Interviewer: The target is a DUF3347 domain-containing protein from Gammaproteobacteria: MKNLLKQNSKALLLLTLALVPLSQGYAHPGHADTVTISRSTHVYLQKMVPHYLKIQKSLAIGELNAETRGAAEAIQRLIKKARKKEKDPSGKRMYKGVVKTAGFIGAASSIEAAREEFAELNDILLPFFDNWPNHILEHDLVLYTCKETKQWWLQPNGDKVADPYRGASVACADLTEKEE

The starting binder is a nanobody: QVQLVESGGGSVQAGGSLRLSCAASGYNSRRYAMGWFRQAPGKEREGVAALLTSYEIPYYADSVKGRFTVSLDNAKNTVYLQMNSLKPEDTALYYCAARPPGKYGSLSAEVMEYWGQGTQVTVSA

Predicted structure:
């Protein structure tokens, strides 16, 4: 009985893994373009993180207030400077998008509009953090996604999981790549 | 309701060019990101390119980088895939797809909500 269950479990696991890797490999054969920034603009990205986290936290509890809007304005100011200095075309495009989405968050007429713009910001920004997980780890952050929506965000490591798109959710997973 | 209609497929010789079009209706382009996918016979569907249409930020699979260009005509609500330096390996049924913003796996078919019916691209040696 135990040997049959172990064999069945291993066979099911092997079949599941074989199907999943083949599907992932062929359904997603290349990664999206790597988003890269110059060393000289790295400091602006670092300074932006606390403001990003303020927005993430505020949206997670359904708030859009002066502090949230001020954080969006701070991102806009910081990343305008980064964009001016950035030489890499992919980093420059990312910074352009971050400036625009931060501006729309700061000007949003409702929490729903702000959450939509935050989703746009994450489309633009999070591929960089996914490409370079050391920046997640250096700031002691976690990259989350929820199974139901497949939406993603960054938040502080050790904090209660706080979905900025819908509030709290229990079906969310840590995506942070931690090799070694 | 979002509807996506591809056009511009056809047959070309290796080294040739084609431009695919994806006309979208029933949505504001700002609300959706657009992707191009392809499926060769006997293979899984794979992501080719994506465009964050609100900010016109393109992403490309490594296999097409430098050869393909994705762009938007916002007035016509149409996304283009310009395919240059075509190879026999590019032969596939090409699909346009759309998703809301903020999804993990930007070139993943699993996050796409709307699909076109596809247009055939055939590249002969």
């Amino acid at each position: 009985m135990k040997n049959l269950l172990k064999q069945n479990s291993k066979a099911l696991l092997l079949l599941t893994l074989a199907l999943v890797p083949l599907s992932q490999g062929y359904a997603h054969p290349g990664h999206a373009d790597t988003v890269t920034i110059s060393r000289s603009t790295h400091v602006y990205l670092q300074k932006m993180v606390p403001h990003y986290l303020k927005i993430q936290k505020s949206l997670a509890i359904g708030e859009l207030n002066a502090e949230t809007r001020g954080a969006a304005e701070a991102i806009q100011r910081l990343i305008k400077k980064a964009r001016k200095k950035e030489k890499d075309p992919s980093g420059k495009r990312m910074y352009k998008g971050v400036v625009k989405t931060a501006g729309f968050i700061g000007a949003a007429s409702s929490i729903e509009a702000a959450r939509e713009e935050f989703a746009e910001l994450n489309d633009i920004l999070l591929p960089f953090f996914d490409n370079w997980p050391n920046h997640i780890l250096e700031h002691d952050l976690v990259l989350y996604t929820c199974k139901e929506t497949k939406q993603w965000w960054l938040q502080p490591n050790g904090d209660k999981v706080a979905d900025p798109y819908r509030g709290a959710s229990v079906a969310c997973a840590d995506l942070t790549e931690k090799e070694e | 309701q979002v509807q996506l209609v591809e056009s511009g497929g056809g047959s070309v010789q290796a080294g040739g060019s084609l431009r695919l079009s994806c006309a979208a209706s029933g949505y504001n382009s700002r609300r959706y990101a657009m992707g191009w996918f392809r499926q060769a016979p006997g293979k899984e569907r794979e992501g080719v390119a994506a465009l964050l249409t609100s900010y016109e930020i393109p992403y490309y699979a490594d296999s097409v980088k430098g050869r393909f260009t994705v762009s938007l005509d916002n007035a016509k609500n149409t996304v283009y895939l310009q395919m240059n330096s075509l190879k026999p390996e590019d032969t596939a049924l090409y699909y346009c797809a759309a998703r809301p913003p903020g999804k993990y796996g930007s070139l993943s078919a699993e996050v796409m909500e709307y699909w076109g019916q596809g247009t055939q691209v055939t590249v002969s040696a």

Where do they meet?

Designer: The nanobody's CDR2 and CDR3 loops cover a helical target surface around Glu120, Asp123 and Ile124, reaching a strand at Lys150 to Trp152 and a loop near Ala32. Numbering is sequential along each chain, not by an antibody scheme. Swapped residues are always the binder's, and their partners are the target's. Every structure and outcome here is computed, not measured.

Interviewer: The first candidate changes tyrosine 55 to methionine and tyrosine 59 to methionine in CDR2, and serine 108 to valine in CDR3. Tyr55 rests on Lys100, Thr101 and Ile124, Tyr59 on Ala32, and Ser108 grazes His28. Does the modelled complex tighten or loosen?

Designer: It loosens. Met55 gains Gly97 but loses Thr101, Met59 leaves Ala32, and the binder's framework releases Asp33. Flexible chains may fit less snugly than flat rings. The start remains the current lead.

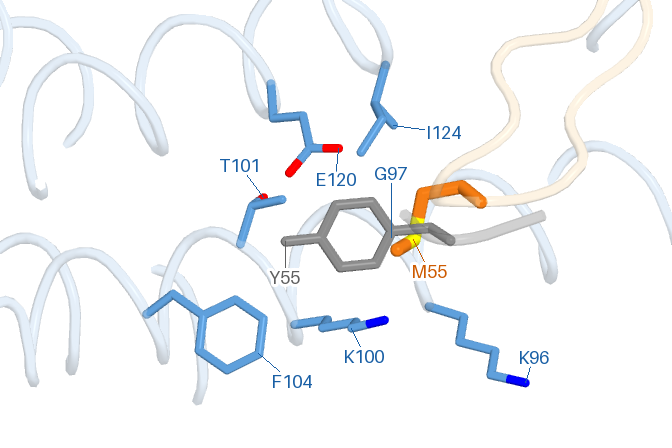
Tyrosine 55 to methionine near Lys100 and Ile124, with the old side chain gray, the new orange and target residues blue. Only one of the repeated predictions is pictured each time, with dashes for its possible hydrogen bonds; the text goes by what most predictions agree on, which may be fewer bonds.

Interviewer: Next come arginine 31 to tyrosine in CDR1, with arginine 99 to glutamine and proline 101 to serine in CDR3. Arg31 brushes Glu116, Arg99 forms a salt bridge with Asp123, and Pro101 sits against Ala119 and Glu120. Does this hurt predicted binding?

Designer: Yes, badly, and no reliable placement emerges. Removing two positive charges beside an acidic surface is a plausible cause.

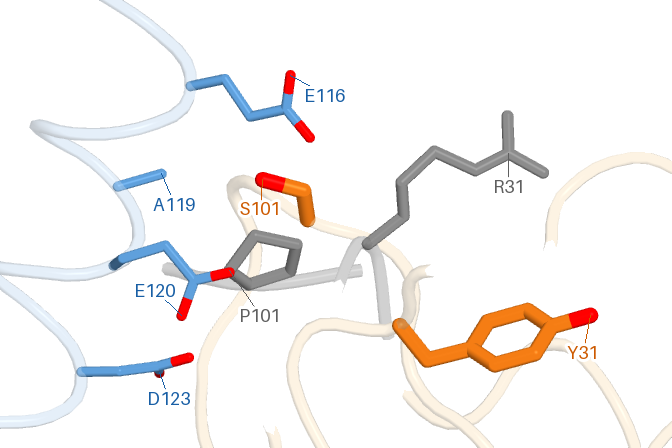
Proline 101 to serine and arginine 31 to tyrosine, overlaid on the earlier pose near Glu116 and Glu120.

Interviewer: Suppose we change leucine 52 to tyrosine in CDR2, with arginine 99 to histidine and leucine 107 to asparagine in CDR3. Leu52 touches Asp123 and Ile124, Arg99 pairs with Asp123, and Leu107 skims His28, Gly30 and His31. What happens?

Designer: Predicted binding weakens sharply, again without a trustworthy pose. Histidine, shorter and mostly neutral, probably cannot replace the salt bridge.

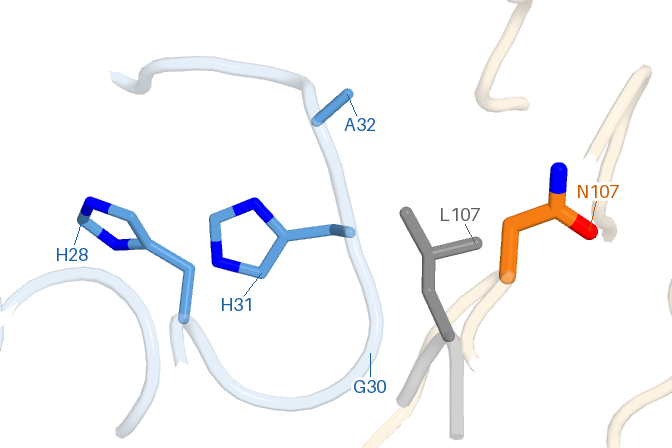
Leucine 107 to asparagine beside His28, Gly30 and His31.

Interviewer: Take arginine 30 to tyrosine and arginine 31 to leucine in CDR1, plus tyrosine 59 to asparagine. The arginines lie at the fringes of Glu120 and Glu116, and Tyr59 meets Ala32. Is this variant preferred?

Designer: No, the current lead is predicted to bind far better, and the variant's position is uncertain. Such light contacts hardly explain it, though lost charge attraction might.

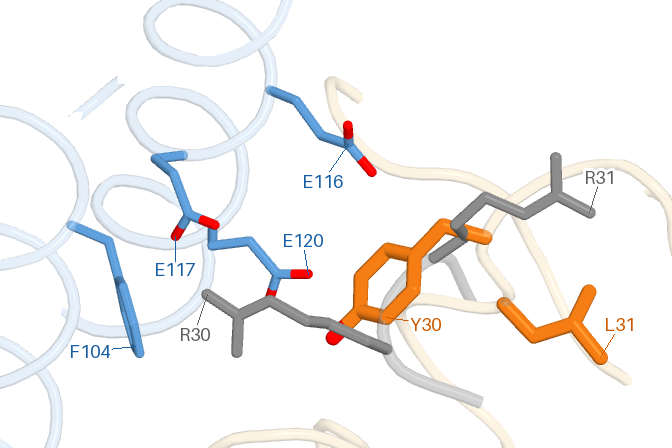
Arginine 30 to tyrosine and arginine 31 to leucine, overlaid on the earlier pose near Glu116 and Glu120.

Interviewer: Predict the outcome of tyrosine 59 to isoleucine, proline 101 to tyrosine and lysine 103 to valine. Tyr59 touches Ala32, and Pro101 touches Ala119 and Glu120. Lys103, in CDR3, lies along Lys150 and Gln151 and hydrogen-bonds to Thr149's backbone.

Designer: Complex formation is predicted to be disfavoured. The packing partners stay, and Val103's backbone bonds to Asp123, but valine cannot make the Thr149 bond, which may matter.

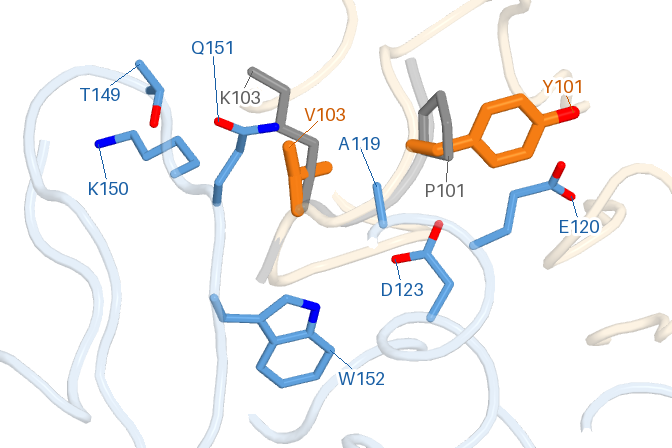
Lysine 103 to valine and proline 101 to tyrosine near Glu120, Thr149 and Lys150.

Interviewer: Consider serine 54 to arginine in CDR2, with serine 106 to leucine and serine 108 to alanine in CDR3. Ser54 hydrogen-bonds to Glu120, Ser106 has no lasting partner, and Ser108 grazes His28. Are these worth keeping?

Designer: Yes, predicted binding improves. Arg54 lies against Phe104 and forms salt bridges with Glu117 and Glu120, Leu106 covers Pro127, and Ala108 has no stable contact. Matched charges and added nonpolar packing probably both contribute. This becomes the current lead.

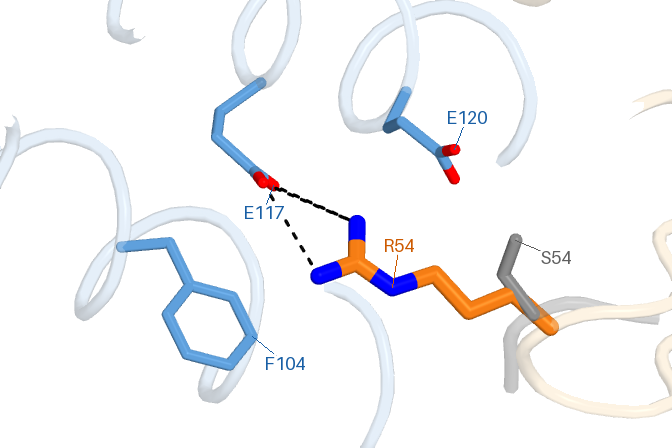
Serine 54 to arginine beside Phe104, Glu117 and Glu120.

Interviewer: Now we have arginine 30 to asparagine, tyrosine 55 to valine and proline 101 to phenylalanine. Arg30 has no regular partner, and Tyr55 spans Gly97, Lys100, Thr101 and Ile124. Pro101 touches Ala119 and Glu120, with a backbone bond to Gln151. Tighter or looser?

Designer: Neither; the modelled complex is about as strong. Val55 keeps only Gly97 and Ile124, and Phe101 keeps its packing without the Gln151 bond. Gains elsewhere, such as the binder's Leu106 meeting Asp123, may compensate. The current lead stays.

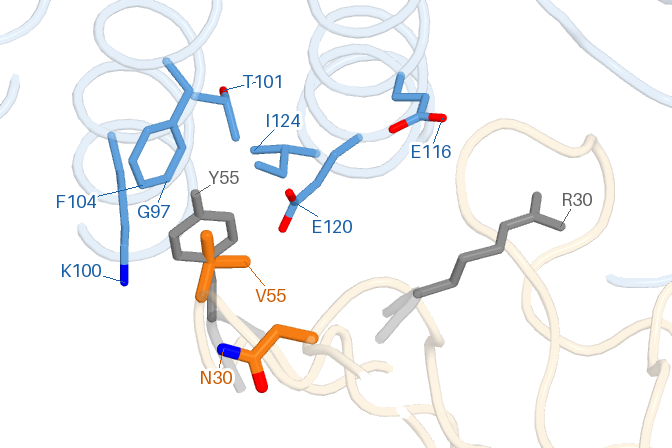
Tyrosine 55 to valine and arginine 30 to asparagine near Lys100, Glu116 and Ile124.

Interviewer: What about tyrosine 59 to serine, arginine 99 to valine and alanine 108 to leucine? Tyr59 now rests on Pro127, Arg99 pairs with Asp123, and Ala108 is free. Does predicted binding suffer?

Designer: Yes, heavily. Ser59 meets Ala32 and Asp33, and Leu108 reaches Pro29 and Gly30, but Val99 engages nothing steadily and the binder's Leu106 leaves Pro127. Peripheral contacts seem a poor trade for the salt bridge.

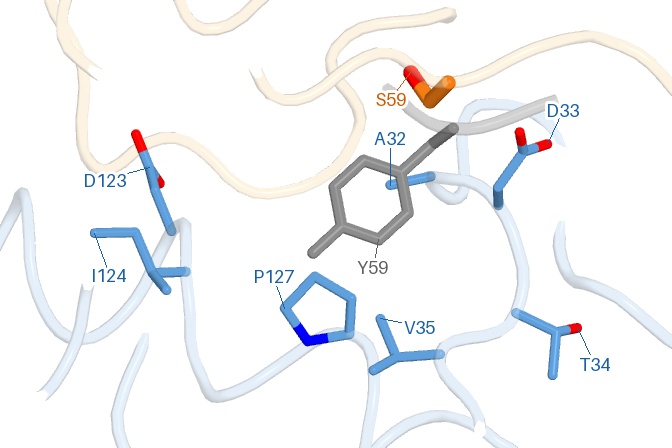
Tyrosine 59 to serine near Ala32, Asp33 and Pro127.

Interviewer: Suppose we introduce proline 58 to leucine and tyrosine 59 to aspartate in CDR2, and tyrosine 104 to phenylalanine in CDR3. Pro58's backbone bonds to Thr34, and Tyr59 touches Pro127. Tyr104 contacts Thr145, Lys150, Trp152 and Leu175, with a backbone bond to Lys150. What follows?

Designer: Predicted binding drops steeply. Leu58 loses the Thr34 bond, and Phe104 shifts toward Leu126, Pro127 and Asp130, abandoning Lys150. Asp59 gains hydrogen bonds but sits near Asp33, where like charges probably repel.

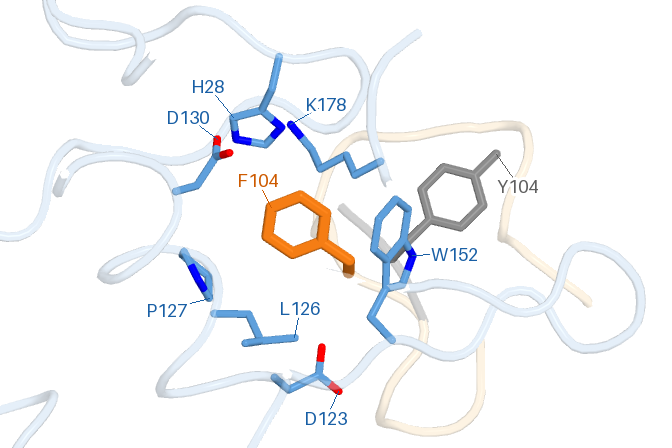
Tyrosine 104 to phenylalanine among Leu126, Pro127, Asp130 and Trp152.

Interviewer: Another candidate combines tyrosine 59 to leucine with glycine 102 to aspartate and glycine 105 to leucine in CDR3. Tyr59 touches Pro127, Gly102's backbone bonds to Asp123 and Trp152, and Gly105 skims Trp152. Would it be preferred?

Designer: No, it is predicted to be far weaker, with no dependable pose. Side chains may crowd this close backbone approach, and Asp102 would bring negative charge toward Asp123.

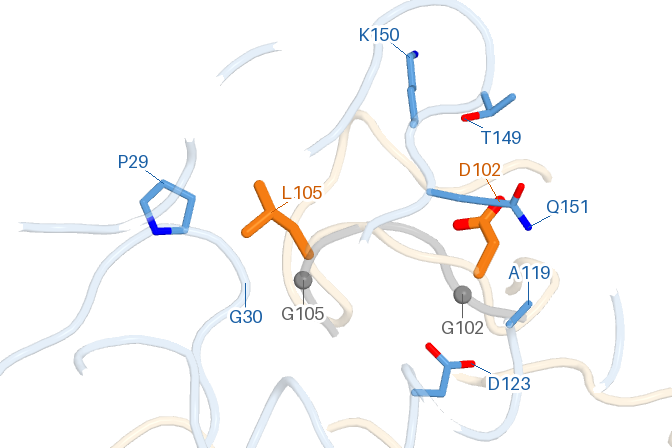
Glycine 102 to aspartate and glycine 105 to leucine, overlaid on the earlier pose near Asp123 and Gln151.

Interviewer: What do you predict for leucine 52 to asparagine, proline 101 to isoleucine and alanine 108 to serine? Leu52 lies against Asp123 and Ile124, Pro101 contacts Ala119, Glu120 and Gln151, and Ala108 is free.

Designer: Complex formation is predicted to be favoured. Asn52 hydrogen-bonds to Glu120 and Asp123, Ile101 packs across Ala119, Glu120 and Asp123, and Ser108 stays unengaged. The binder's CDR2 also reaches Arg93 and Met94. An amide plausibly suits these acids better than leucine, though the swaps' contributions cannot be separated. This is now the current lead.

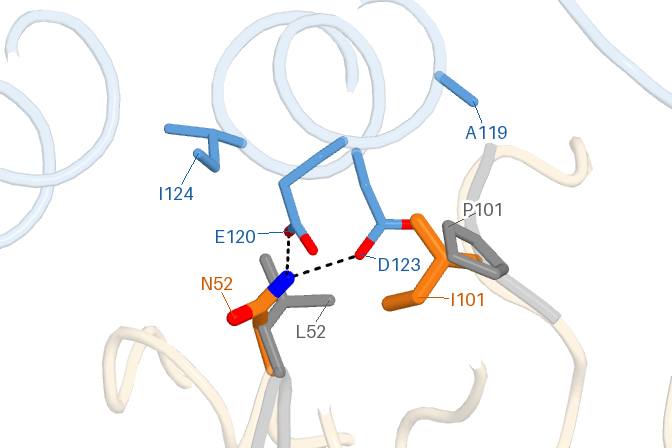
Proline 101 to isoleucine and leucine 52 to asparagine beside Ala119, Glu120 and Asp123.

Interviewer: Would tyrosine 55 to valine, isoleucine 101 to phenylalanine and serine 108 to alanine be worth adopting? Tyr55 covers Gly97, Lys100, Glu120 and Ile124, Ile101 covers Ala119, Glu120 and Asp123, and Ser108 has no partner.

Designer: No, predicted binding declines greatly. Phe101 keeps those neighbours, but Val55 loses Lys100 and Glu120, and the binder's Asn52 releases Asp123. Similar swaps are tolerated in the previous lead, so their cost seems to depend on the surroundings.

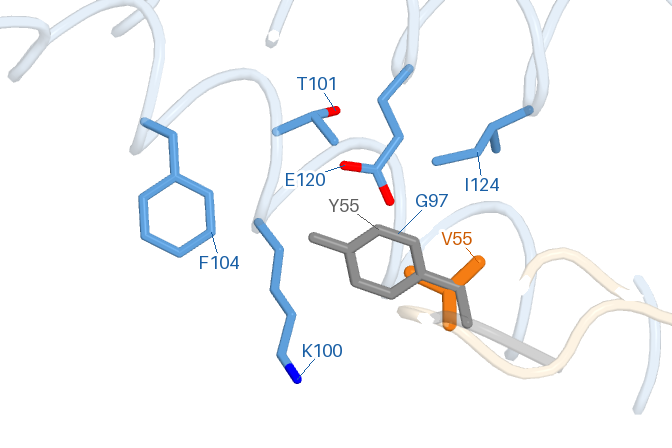
Tyrosine 55 to valine near Gly97, Lys100, Glu120 and Ile124.

Interviewer: Within CDR3, take isoleucine 101 to arginine, glycine 102 to histidine and leucine 106 to tryptophan. Ile101 rests on the helix around Glu120, Gly102 bonds to Asp123 and Trp152, and Leu106 touches Pro127 and Trp152. Does the modelled complex tighten or loosen?

Designer: It loosens greatly, and the binder shifts. Arg101 pairs with Glu120 and Trp106 bonds to Asp123, but His102 lacks glycine's backbone bonds. The binder's Arg54 loses Glu120, and its Asn52 loses Asp123. The added bulk probably displaces the loop.

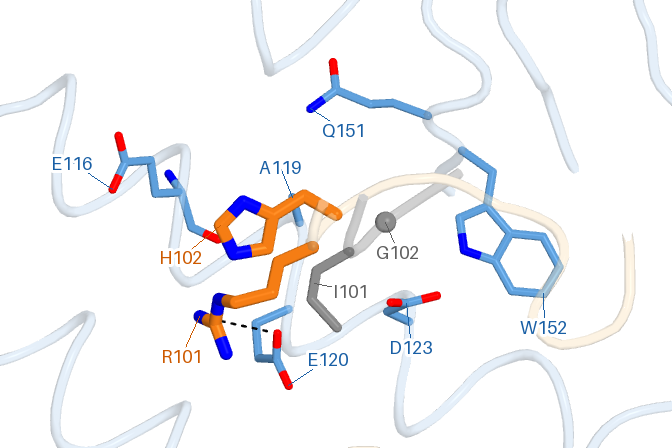
Glycine 102 to histidine and isoleucine 101 to arginine near Glu120, Asp123 and Trp152.

Interviewer: Do arginine 30 to asparagine, asparagine 52 to leucine and isoleucine 101 to phenylalanine hurt? Arg30 brushes Glu117, Asn52 bonds to Glu120 and Asp123, and Ile101 touches both acids and Ala119.

Designer: Yes, predicted binding is much weaker. Asn30 is unengaged, Leu52 offers only packing, and Phe101 trades Asp123 for Glu116. The binder's Gly102 also loses its Trp152 bond. The missing hydrogen bonds are a likely cause.

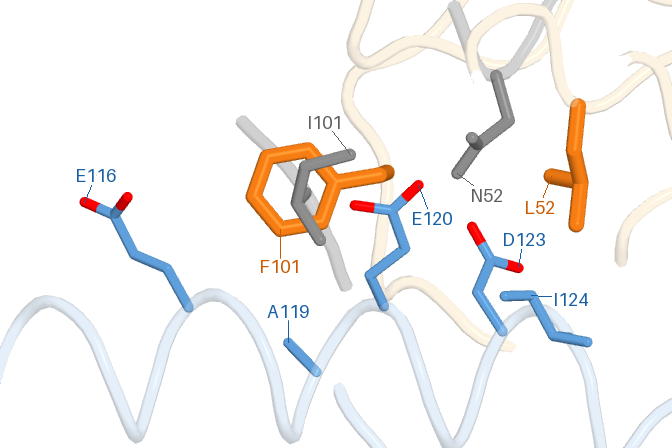
Isoleucine 101 to phenylalanine and asparagine 52 to leucine near Glu116, Glu120 and Asp123.

Interviewer: Suppose the current lead takes arginine 30 to asparagine, tyrosine 55 to valine and isoleucine 101 to phenylalanine. Arg30 brushes Glu117, Tyr55 spans Gly97, Lys100, Glu120 and Ile124, and Ile101 sits on Ala119, Glu120 and Asp123. What happens?

Designer: Predicted binding falls a long way. Val55 again keeps only Gly97 and Ile124, Phe101 loses Ala119, and the binder's Asn52 lets go of Asp123. Tyr55 and Ile101 may together help position that asparagine.

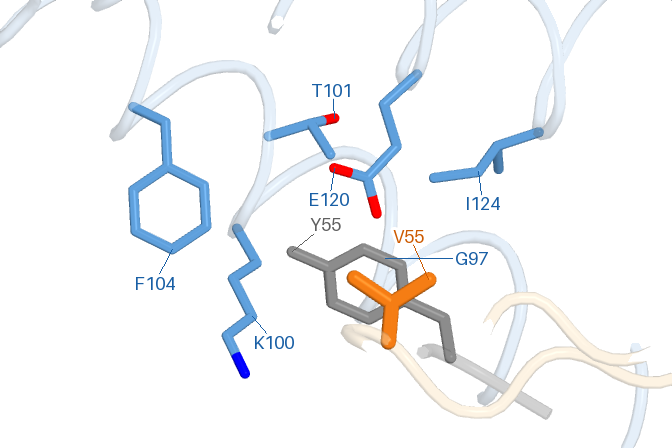
Tyrosine 55 to valine beside Lys100, Glu120 and Ile124.

Interviewer: Would glycine 102 to serine, tyrosine 104 to phenylalanine and leucine 106 to isoleucine be preferred? Gly102 bonds to Asp123 and Trp152. Tyr104 touches Thr145 and Trp152 and bonds to Lys150, while Leu106 meets Pro127 and Trp152.

Designer: No, the current lead is far ahead in predicted binding. Ser102 gains a bond to Tyr165, but it and Ile106 both lose Trp152, and Phe104 loses Thr145. The fit against the strands seems intolerant of even small changes.

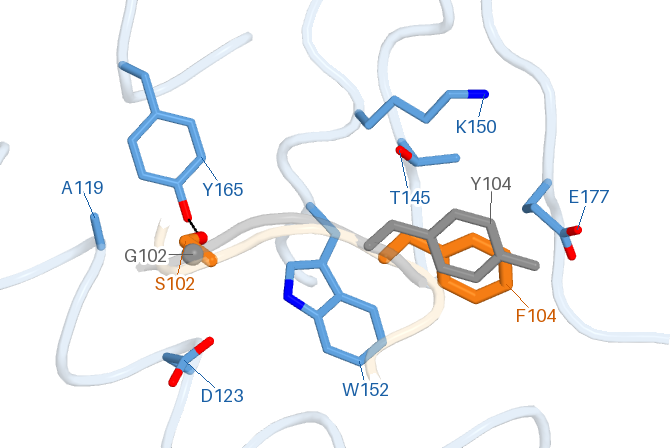
Tyrosine 104 to phenylalanine and glycine 102 to serine near Thr145, Trp152 and Tyr165.

Interviewer: Predict the effect of tyrosine 55 to lysine, isoleucine 101 to threonine and tyrosine 104 to leucine. Tyr55 and Ile101 cover the helices around Lys100 and Glu120, and Tyr104 engages Thr145, Lys150 and Trp152.

Designer: Complex formation is predicted to be strongly disfavoured, with no convincing arrangement. Packing is probably lost on both helices and strands, and Lys55 may be repelled by Lys100.

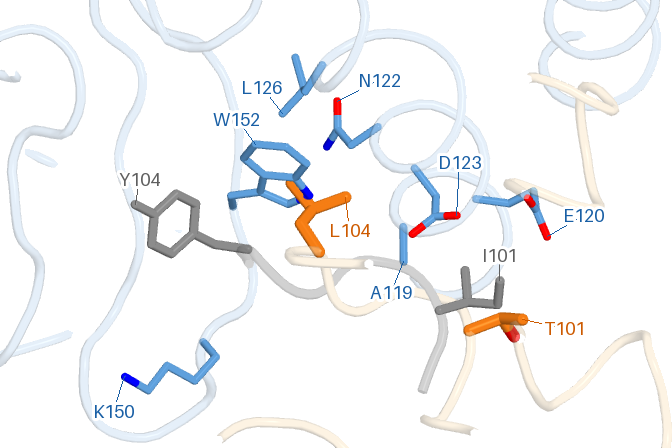
Tyrosine 104 to leucine and isoleucine 101 to threonine, overlaid on the earlier pose near Glu120 and Trp152.

Interviewer: Are asparagine 52 to serine, tyrosine 59 to phenylalanine and lysine 103 to arginine worth keeping? Asn52 bonds to Glu120 and Asp123, Tyr59 touches Ala32 and Pro127, and Lys103 bonds to Thr149 and lies along Lys150.

Designer: No, predicted binding declines sharply. Arg103 preserves lysine's contacts, but Ser52 misses Glu120, Phe59 loses Ala32, and CDR2 leaves Arg93 and Met94. Serine may be too short to link both acids.

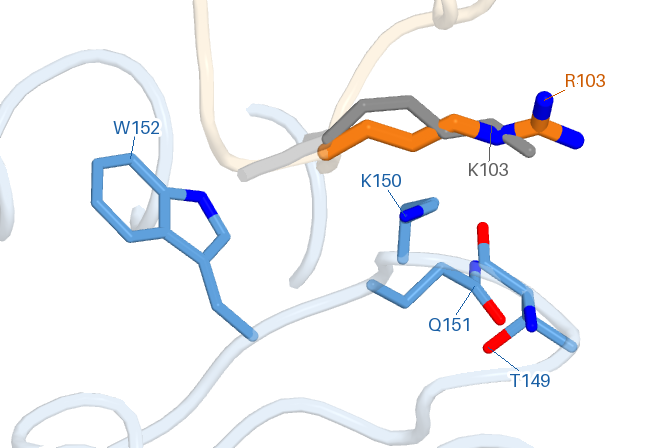
Lysine 103 to arginine beside Thr149, Lys150 and Gln151.

Interviewer: Which design comes out best overall?

Designer: The current lead, carrying leucine 52 to asparagine, serine 54 to arginine, proline 101 to isoleucine and serine 106 to leucine. It is predicted to bind far better than the start, with a confidently modelled interface: QVQLVESGGGSVQAGGSLRLSCAASGYNSRRYAMGWFRQAPGKEREGVAALNTRYEIPYYADSVKGRFTVSLDNAKNTVYLQMNSLKPEDTALYYCAARPIGKYGLLSAEVMEYWGQGTQVTVSA

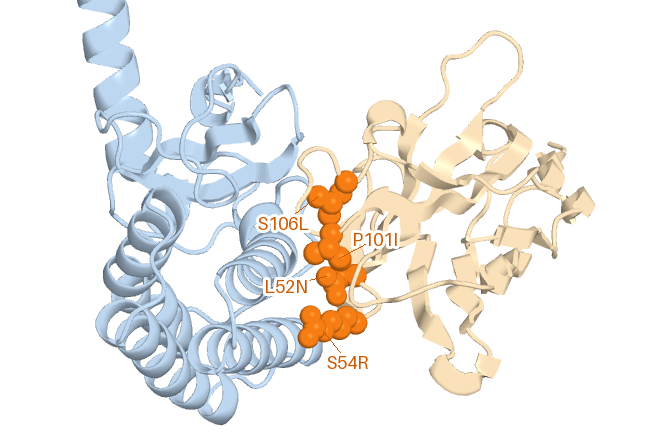
The final complex, with the target pale blue, the binder pale orange and side chains differing from the start as orange spheres.

Interviewer: So what does this target want from a binder?

Designer: The predictions favour positive charges and hydrogen-bond donors facing its acidic patch: binder Arg54 for Glu117 and Glu120, Arg99 for Asp123, and Asn52 linking Glu120 and Asp123. Around these, they favour close packing from binder Tyr55 by Lys100 and Ile124, Ile101 by Ala119, and Tyr59 and Leu106 by Pro127. Along the target's strand, they favour the binder's Gly102, Lys103 and Tyr104, which bond to the backbone of Trp152, Thr149 and Lys150 respectively.

They argue against removing the binder's Arg99, adding any side chain at 102, replacing Tyr104, or putting acids near the target's Asp33 or Asp123. Since the swaps always come in groups, each single-position preference remains an inference.